The target is a helix-turn-helix transcriptional regulator from Eggerthellaceae.

Target sequence: MNGDFKIGLGTAIRMRRAKANLKKEQFALMVGINRLTLRKIESGTANPQLDVLLKIANGLDVPISTLFFEGEALAREFAEKRPFA

Starting antibody Fv, with heavy (HC) and light (LC) chains each numbered sequentially: VH: DVQLQESGPSLVKPSQTLSLTCSVTGDSITLRPWSWIRKFPGNRLEYMGYVSVGGDASYNPSLKSRISITRDTSKNQYYLDLNSVTTEDTATYYCANYTGRYWGQGTLVTVSA VL: DIVLTQSPATLSVTPGNSVSLSCRASQSVGFALHWYQQKSHESPRLLIKAADTLVSGIPSRFSGSGSGTDFTLSINSVETEDFGMYFCQQRYNGRVTFGGGTKLEIK

In silico complex, binder last:
């Protein structure tokens, strides 16, 4: 469940960044985070501090609550697609 | 409730440096990238550059030899310096956050002998 | 640089009618096209972000569509407060450009 949420949240961030036509390296610089940290967040393998998520949300021009809502929705979708649970 | 206000001279002589301040209230400037934009007579907008959350600047290449964007996080202000101005730099100058959600009210700067 | 071409330059409309404003990019920007309104003596106001996303607080008579190189801002049933300049903007890799603008004026 926690792993699915981190993957869902990372996916929501990646999708919004891509729609805004922001390459990963440029976005990381713009929001003041390490590119490796952004990669780990987007892949769902990081446990970022709240300030990092706020910087990302501000860079995407969305409330952080929107990212969490989308992350939860995607996490549910990923869990439903798992074979033979 | 984020508010931005430009301040600085309204008249600058050719060859001098145009220096403007943007004062930000209602949010820390360390949490967003911040931009300078100008509007020329005739309603043409030009993006000048931004300062990132980490304090690095990115500039419009057409201005890169003349422009500096810096900030002072203790004052919650960021700055525009434009060197070697000509009458073609006459414009209304705006500060704004990078995504364009928040804007200052703009300040007209005239470059004239 | 990505050149944004807005048409028409001036659009005259009677309040109550609907209009569409065009923005064409010289190369694809995907969905990364944003729309601003600027009335006389005011700062620009963001209306639409990422081609089609209405910004909070903007009236629902405004909408955006398109992707790639061709984008449209639509105003359904223009109101008197809608007259002014409209600009499109793209932000590819931090190299931000604006269109030349469309002036919306009363007929």
């Amino acid at each position: 469940m926690n792993g699915d949420f981190k993957i869902g949240l990372g996916t929501a961030i990646r999708m919004r960044r891509a729609k805004a036509n922001l390459k990963k390296e440029q976005f990381a610089l713009m929001v003041g985070i390490n590119r490796l940290t952004l990669r780990k967040i987007e892949s769902g393998t990081a446990n970022p501090q709240l300030d990092v998520l706020l910087k990302i949300a501000n860079g995407l021009d969305v409330p952080i609550s929107t990212l969490f809502f989308e992350g939860e929705a995607l996490a549910r979708e990923f869990a439903e697609k798992r074979p033979f649970a | 409730d984020v508010q931005l206000q430009e301040s600085g001279p309204s008249l600058v002589k050719p060859s001098q440096t145009l220096s403007l301040t943007c004062s930000v209230t209602g949010d820390s400037i360390t949490l967003r990238p911040w931009s300078w934009i100008r509007k020329f007579p005739g309603n043409r907008l030009e993006y000048m550059g931004y300062v990132s959350v980490g304090g690095d600047a990115s500039y419009n290449p057409s201005l890169k030899s003349r422009i500096s964007i810096t900030r002072d996080t203790s004052k919650n202000q960021y700055y525009l310096d434009l060197n070697s101005v000509t009458t073609e730099d006459t414009a209304t100058y705006y500060c704004a956050n990078y995504t364009g959600r928040y804007w200052g009210q703009g300040t007209l700067v005239t470059v004239s002998a | 640089d990505i050149v944004l071409t807005q048409s028409p330059a001036t659009l005259s409309v009677t309040p109550g009618n609907s209009v569409s404003l065009s923005c064409r990019a010289s190369q694809s920007v995907g969905f990364a096209l944003h729309w601003y309104q600027q009335k006389s003596h005011e700062s620009p106001r963001l209306l639409i972000k990422a081609a089609d996303t209405l910004v909070s607080g903007i009236p629902s008579r405004f909408s955006g569509s398109g992707s790639g190189t061709d984008f449209t801002l639509s105003i359904n049933s223009v109101e008197t407060e809608d007259f002014g300049m409209y600009f499109c903007q793209q932000r590819y890799n931090g190299r931000v450009t604006f269109g030349g603008g469309t002036k919306l004026e009363i007929k």

All structures and binding outcomes here are computed predictions, and none comes from an assay.

## Mutant 1: HC G54→L, LC N93→D

The verdict on HC G54→L with LC N93→D is reduced predicted binding. In the starting design, which remains the reference, HC G54 in CDR-H2 grazes target G32, and LC N93 in CDR-L3 grazes target N21, K23 and Q26. The mutant cannot be placed reliably on the target. Leucine may crowd or stiffen CDR-H2, but either mutation could be responsible.

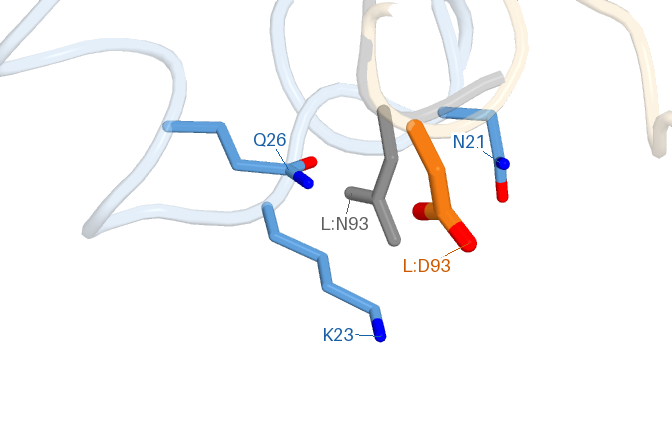
LC N93→D beside target N21, K23 and Q26, with the old side chain gray, the new one orange and target residues blue. These views use one predicted model apiece and draw its polar contacts as dashes; the discussion ignores those that don't recur across predictions.

## Mutant 2: HC L31→P

Entry for the HC L31→P mutant. Predicted verdict: impaired binder. This CDR-H1 leucine rests against target K55 and hydrogen bonds through its backbone to target N58. With proline, no dependable complex emerges, perhaps because its ring forces the loop into an unsuitable shape.

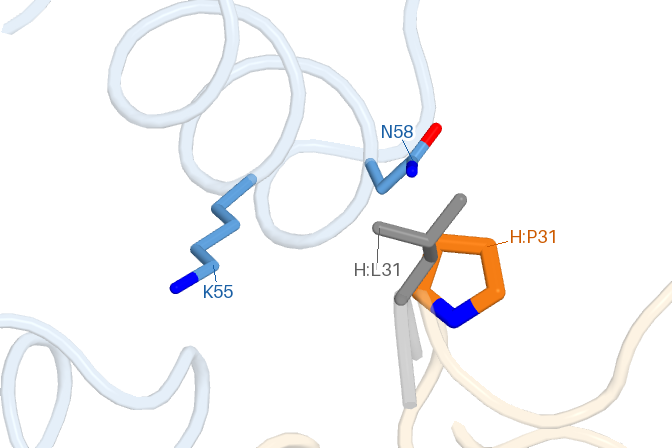
HC L31→P beside target K55 and N58.

## Mutant 3: HC R101→Y, LC L46→K

The computed effect of HC R101→Y with LC L46→K, judged against the reference, is a reduction in binding. HC R101 in CDR-H3 forms a salt bridge with target D61, which framework residue LC L46 only brushes. The mutant's placement is uncertain. Tyrosine removes the positive charge, and a lysine nearby apparently does not compensate.

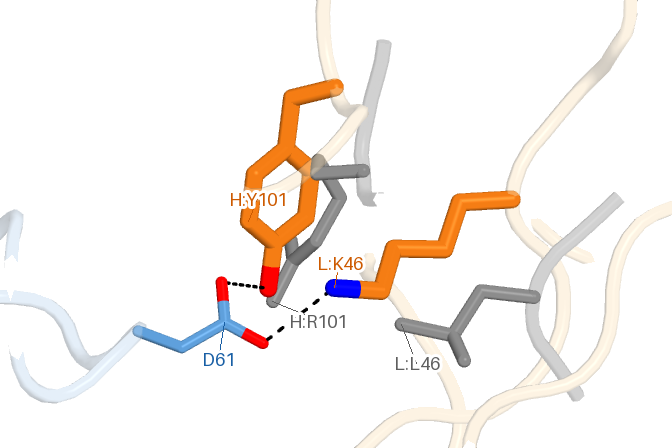
HC R101→Y and LC L46→K around target D61.

## Mutant 4: HC Y50→F, LC D52→N

The verdict on HC Y50→F with LC D52→N is weaker modelled binding. HC Y50 in CDR-H2 lightly touches target M30, while LC D52 in CDR-L2 forms a salt bridge with target K19. The mutant lacks both a hydroxyl and a negative charge, and finds no clear binding position. The cost of each loss cannot be separated.

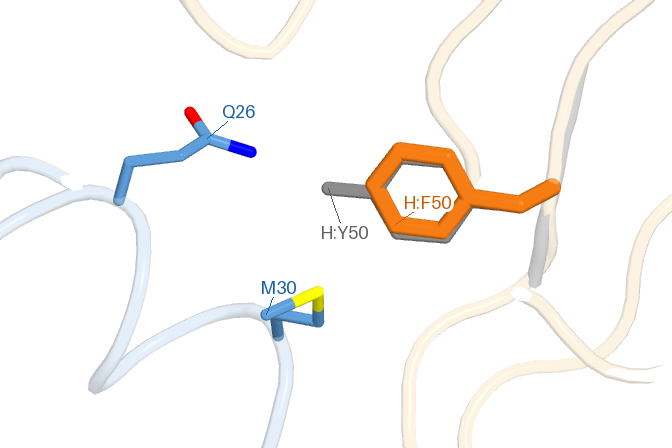
HC Y50→F overlaid on the reference pose, with target Q26 and M30.

## Mutant 5: HC R101→M

Entry for the HC R101→M mutant. Computed verdict: impaired binder. Methionine is long and flexible like arginine but cannot form the salt bridge to target D61, and the complex becomes uncertain. Together with the tyrosine mutant, this suggests that the position needs its charge.

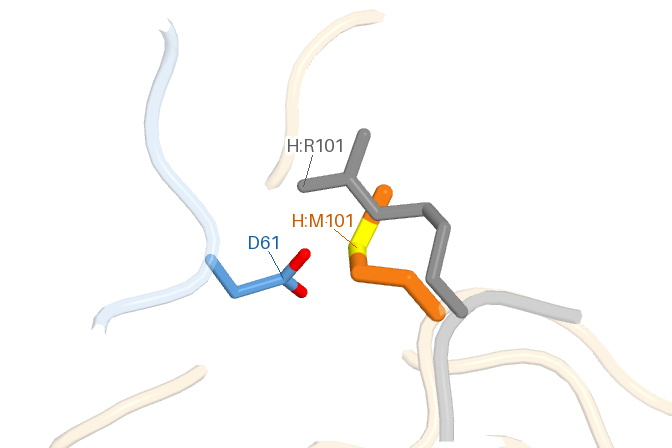
HC R101→M beside target D61.

## Mutant 6: LC N93→D

The predicted effect of LC N93→D alone on binding is about neutral, so the reference stands. Glancing contacts with target N21, K23 and Q26 give way to a salt bridge with K23, which may only repay the cost of pulling both charges out of water. The result points to HC G54→L as the likelier problem in mutant 1.

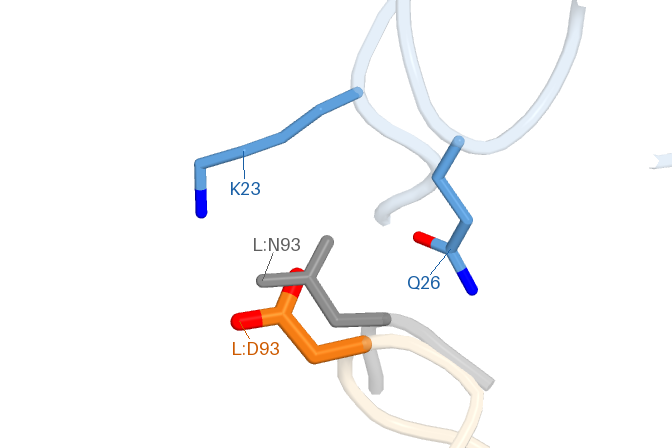
LC N93→D beside target K23 and Q26.

## Mutant 7: HC L31→N, HC P33→I

The verdict on HC L31→N with HC P33→I is greatly improved predicted binding, and this mutant becomes the reference. HC N31 only skims target K55 and N58, giving up the leucine's packing and backbone hydrogen bond. HC I33 lies against target M30, as the proline did.

New hydrogen bonds appear on the other chain. The LC V29 backbone reaches target N21, and LC N93 bonds to the backbones of target N21 and K23. Isoleucine may fit the nonpolar methionine better, and the altered CDR-H1 may let the whole Fv settle differently, but neither mutation can be credited alone.

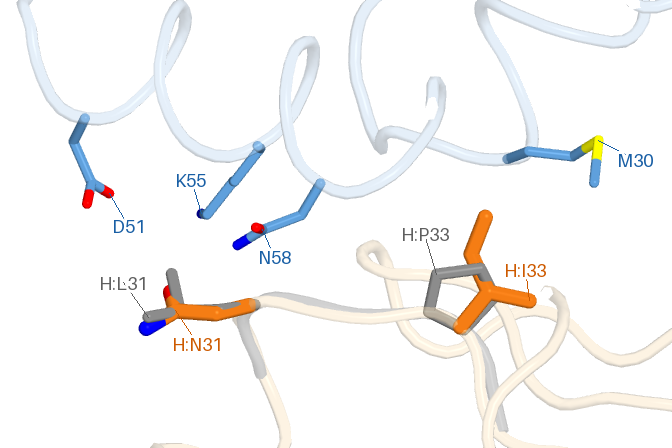
HC L31→N and HC P33→I with target M30, D51, K55 and N58.

## Mutant 8: HC N31→L, LC R91→Y

Entry for the mutant combining HC N31→L and LC R91→Y. Predicted verdict: severely impaired binder. In the reference, HC N31 skims target K55 and N58, and LC R91 in CDR-L3 skims target A20 and N21. The mutant has no reliable pose, a loss that such faint contacts do not explain.

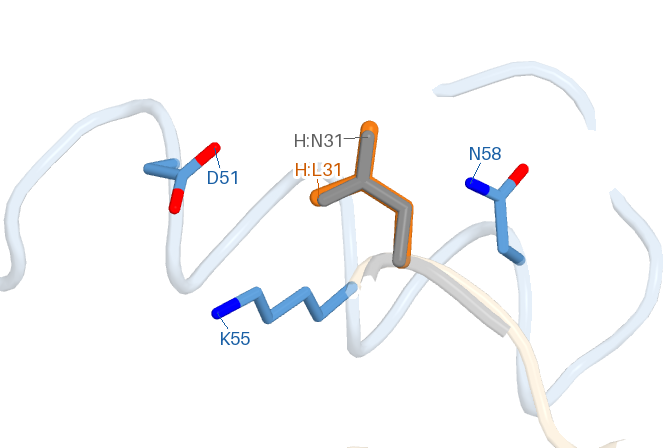
HC N31→L overlaid on the reference pose, with target D51, K55 and N58.

## Mutant 9: LC A51→V, LC N93→D

The modelled effect of LC A51→V with LC N93→D is a large reduction in binding. LC A51 in CDR-L2 has no consistent target contact. LC N93 now hydrogen bonds to the backbones of target N21 and K23 and sits against K23 and Q26. The mutant does not dock convincingly.

Aspartate was tolerated before those bonds formed, so its inability to donate a side-chain hydrogen bond may matter now. The valine could also disturb CDR-L2.

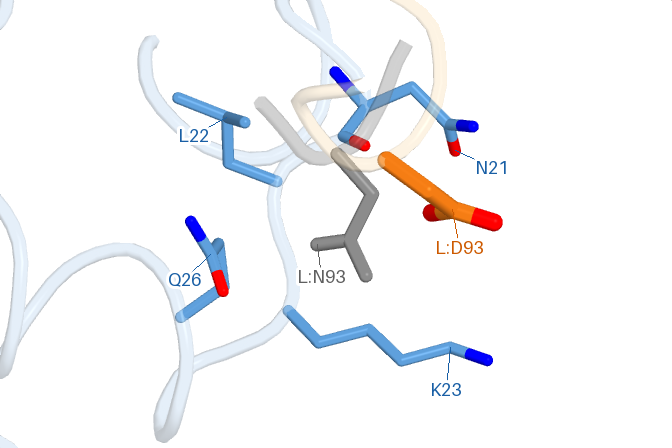
LC N93→D with target N21, L22, K23 and Q26.

## Mutant 10: HC S52→L

The verdict on HC S52→L is sharply reduced predicted binding. This small CDR-H2 serine sits directly against target M30, and with leucine the Fv has no well-defined placement. A nonpolar side chain would ordinarily suit methionine, so lack of room is the likely cause.

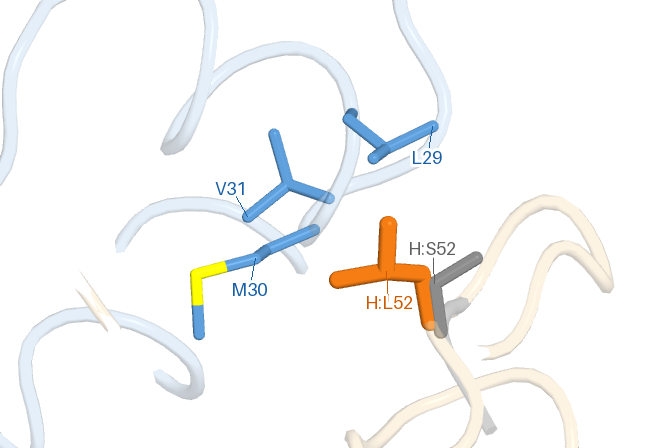
HC S52→L overlaid on the reference pose, with target L29, M30 and V31.

## Mutant 11: HC V53→I

Entry for the HC V53→I mutant. Computed verdict: much improved binder, and the new reference. This CDR-H2 residue keeps its backbone-to-backbone hydrogen bond with target M30, while its packing shifts from target M30, V31 and K55 to V31 and N58. At target D61, HC T99 gains a hydrogen bond as LC K49 loses its salt bridge and hydrogen bond.

The extra carbon probably fills the space between target V31 and N58 more fully, while the retained β-branching supports the same backbone shape.

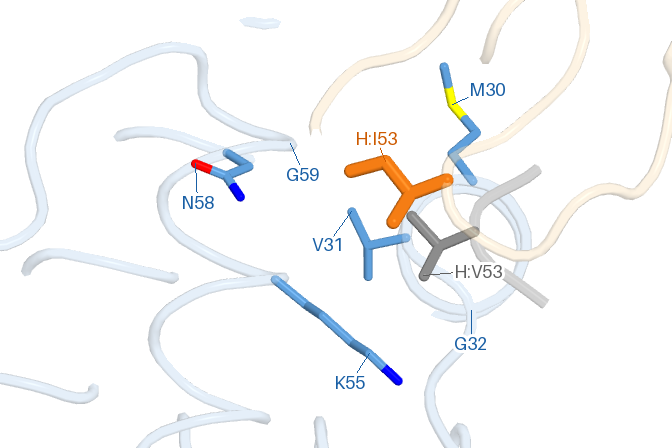
HC V53→I with target M30, V31, G32, K55, N58 and G59.

## Mutant 12: HC S52→R

The predicted effect of HC S52→R, judged against the reference, is a steep drop in binding. Serine fits against target M30, whereas arginine yields no trustworthy complex. Since both a charged and a nonpolar replacement fare badly, size seems the shared problem.

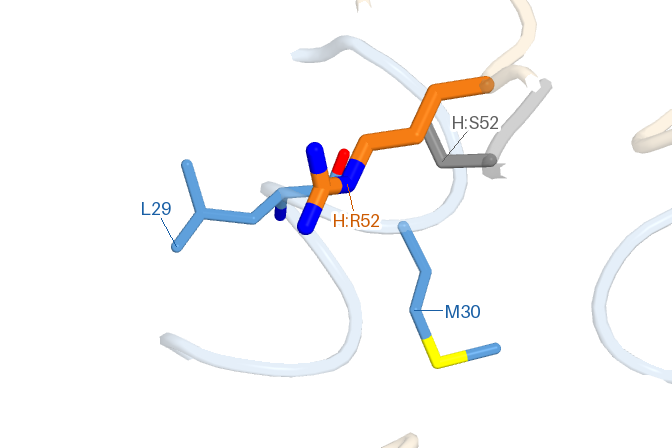
HC S52→R beside target L29 and M30.

## Mutant 13: HC Y50→W, HC G54→A

The verdict on HC Y50→W with HC G54→A is essentially unchanged predicted binding, and neither mutation is kept. Tryptophan preserves the packing against target M30 but loses the tyrosine's hydrogen bond to target Q26. Alanine grazes only target G32, where glycine also brushed M30 and V31. Elsewhere, HC D56 meets target L29 and the LC N93 backbone bonds to target Q26, so gains and losses may cancel.

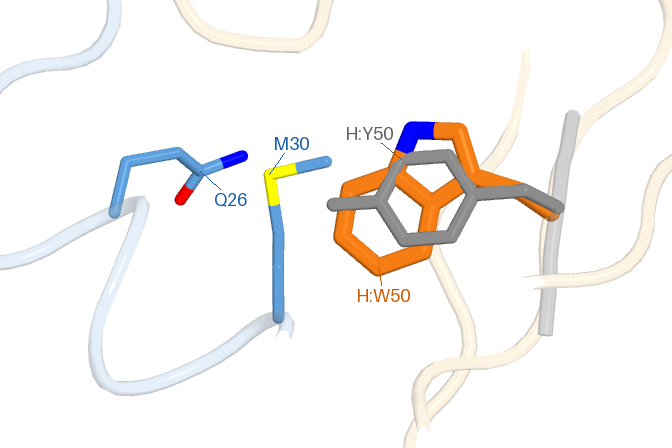
HC Y50→W beside target Q26 and M30.

## Mutant 14: LC V29→A, LC Y92→K

Entry for the mutant combining LC V29→A and LC Y92→K. Predicted verdict: improved binder, carried forward as the reference. Both positions keep their contacts with target N21, LC A29 in CDR-L1 through a backbone hydrogen bond and LC K92 in CDR-L3 through packing. LC F31 gains contact with target K19, while LC A32 leaves target N21. Less bulk may help the two loops settle, though the contacts offer no clear explanation.

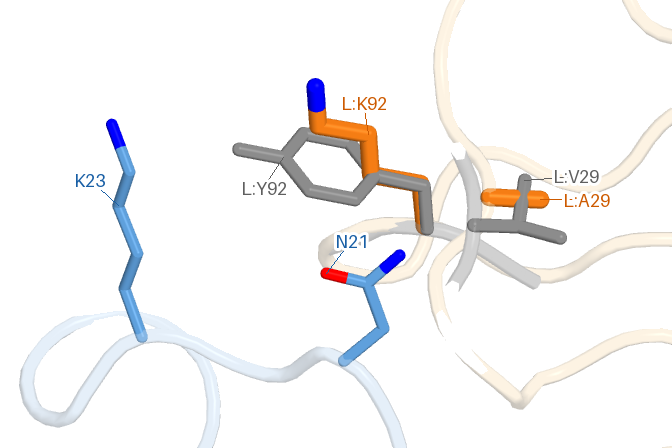
LC Y92→K and LC V29→A with target N21 and K23.

## Mutant 15: HC G54→Q, HC Y98→F

The computed effect of HC G54→Q with HC Y98→F is a large reduction in binding. Glutamine presses against target G32, which glycine only grazed. In CDR-H3, phenylalanine keeps the tyrosine's contact with target M30, and LC A32 returns to target N21. These contacts do not account for the drop. Bulk at HC position 54 would fit the leucine and alanine results, but the missing hydroxyl could also matter.

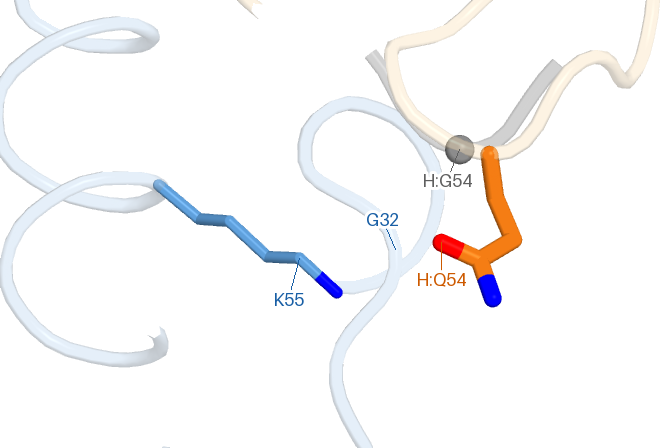
HC G54→Q beside target G32 and K55.

## Mutant 16: HC S52→L

The verdict on HC S52→L in the current reference is greatly reduced predicted binding. As in mutant 10, replacing the serine next to target M30 leaves the complex unresolved. The mutations adopted since then appear to have opened no extra room.

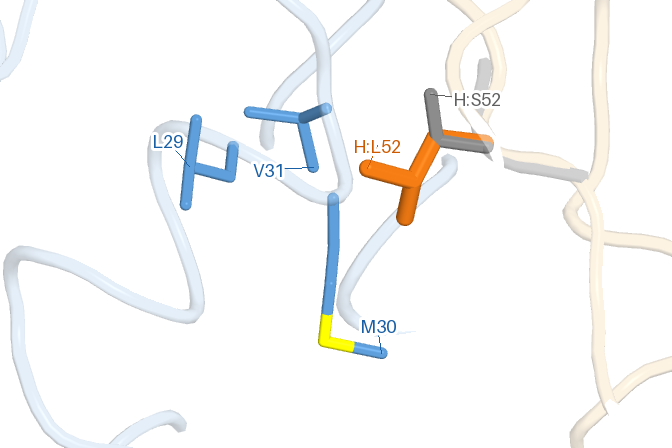
HC S52→L superimposed on the reference pose, with target L29, M30 and V31.

## What the predictions favor

The best design is mutant 14, which carries HC L31→N, P33→I and V53→I with LC V29→A and Y92→K. Its interface is confidently modelled, and it is predicted to bind far better than the start.

Final sequence: VH: DVQLQESGPSLVKPSQTLSLTCSVTGDSITNRIWSWIRKFPGNRLEYMGYVSIGGDASYNPSLKSRISITRDTSKNQYYLDLNSVTTEDTATYYCANYTGRYWGQGTLVTVSA VL: DIVLTQSPATLSVTPGNSVSLSCRASQSAGFALHWYQQKSHESPRLLIKAADTLVSGIPSRFSGSGSGTDFTLSINSVETEDFGMYFCQQRKNGRVTFGGGTKLEIK

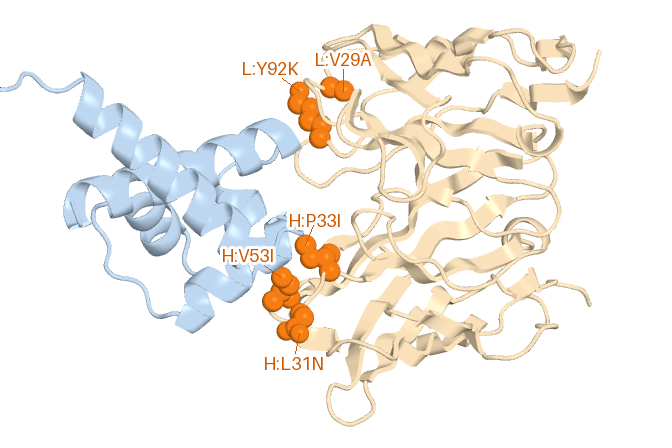
The whole final complex, with the target pale blue, the binder pale orange and side chains that differ from the start as orange spheres.

The predictions favor a close, largely nonpolar fit around target M30, built from HC I33, aromatic rings at HC positions 50 and 98, and a small serine at HC 52. Beside them, HC I53 bonds to the target backbone and reaches target V31 and N58. It provides the only gain traced to a single mutation.

Polar contacts flank this core. Target D61 favors positive charges and hydrogen bond donors, supplied by HC R32, R101 and T99. The target loop from N21 to K23 is held by the LC A29 backbone, LC N93 and the long side chain of LC K92, while nonpolar LC F31 and A32 cover target K19 and A20.

The predictions disfavor large residues at HC 52, proline at HC 31 and loss of charge at HC 101. On the weaker evidence of paired mutations, they also argue against anything larger than alanine at HC 54, and against aspartate at LC 93 once the asparagine engages the target backbone.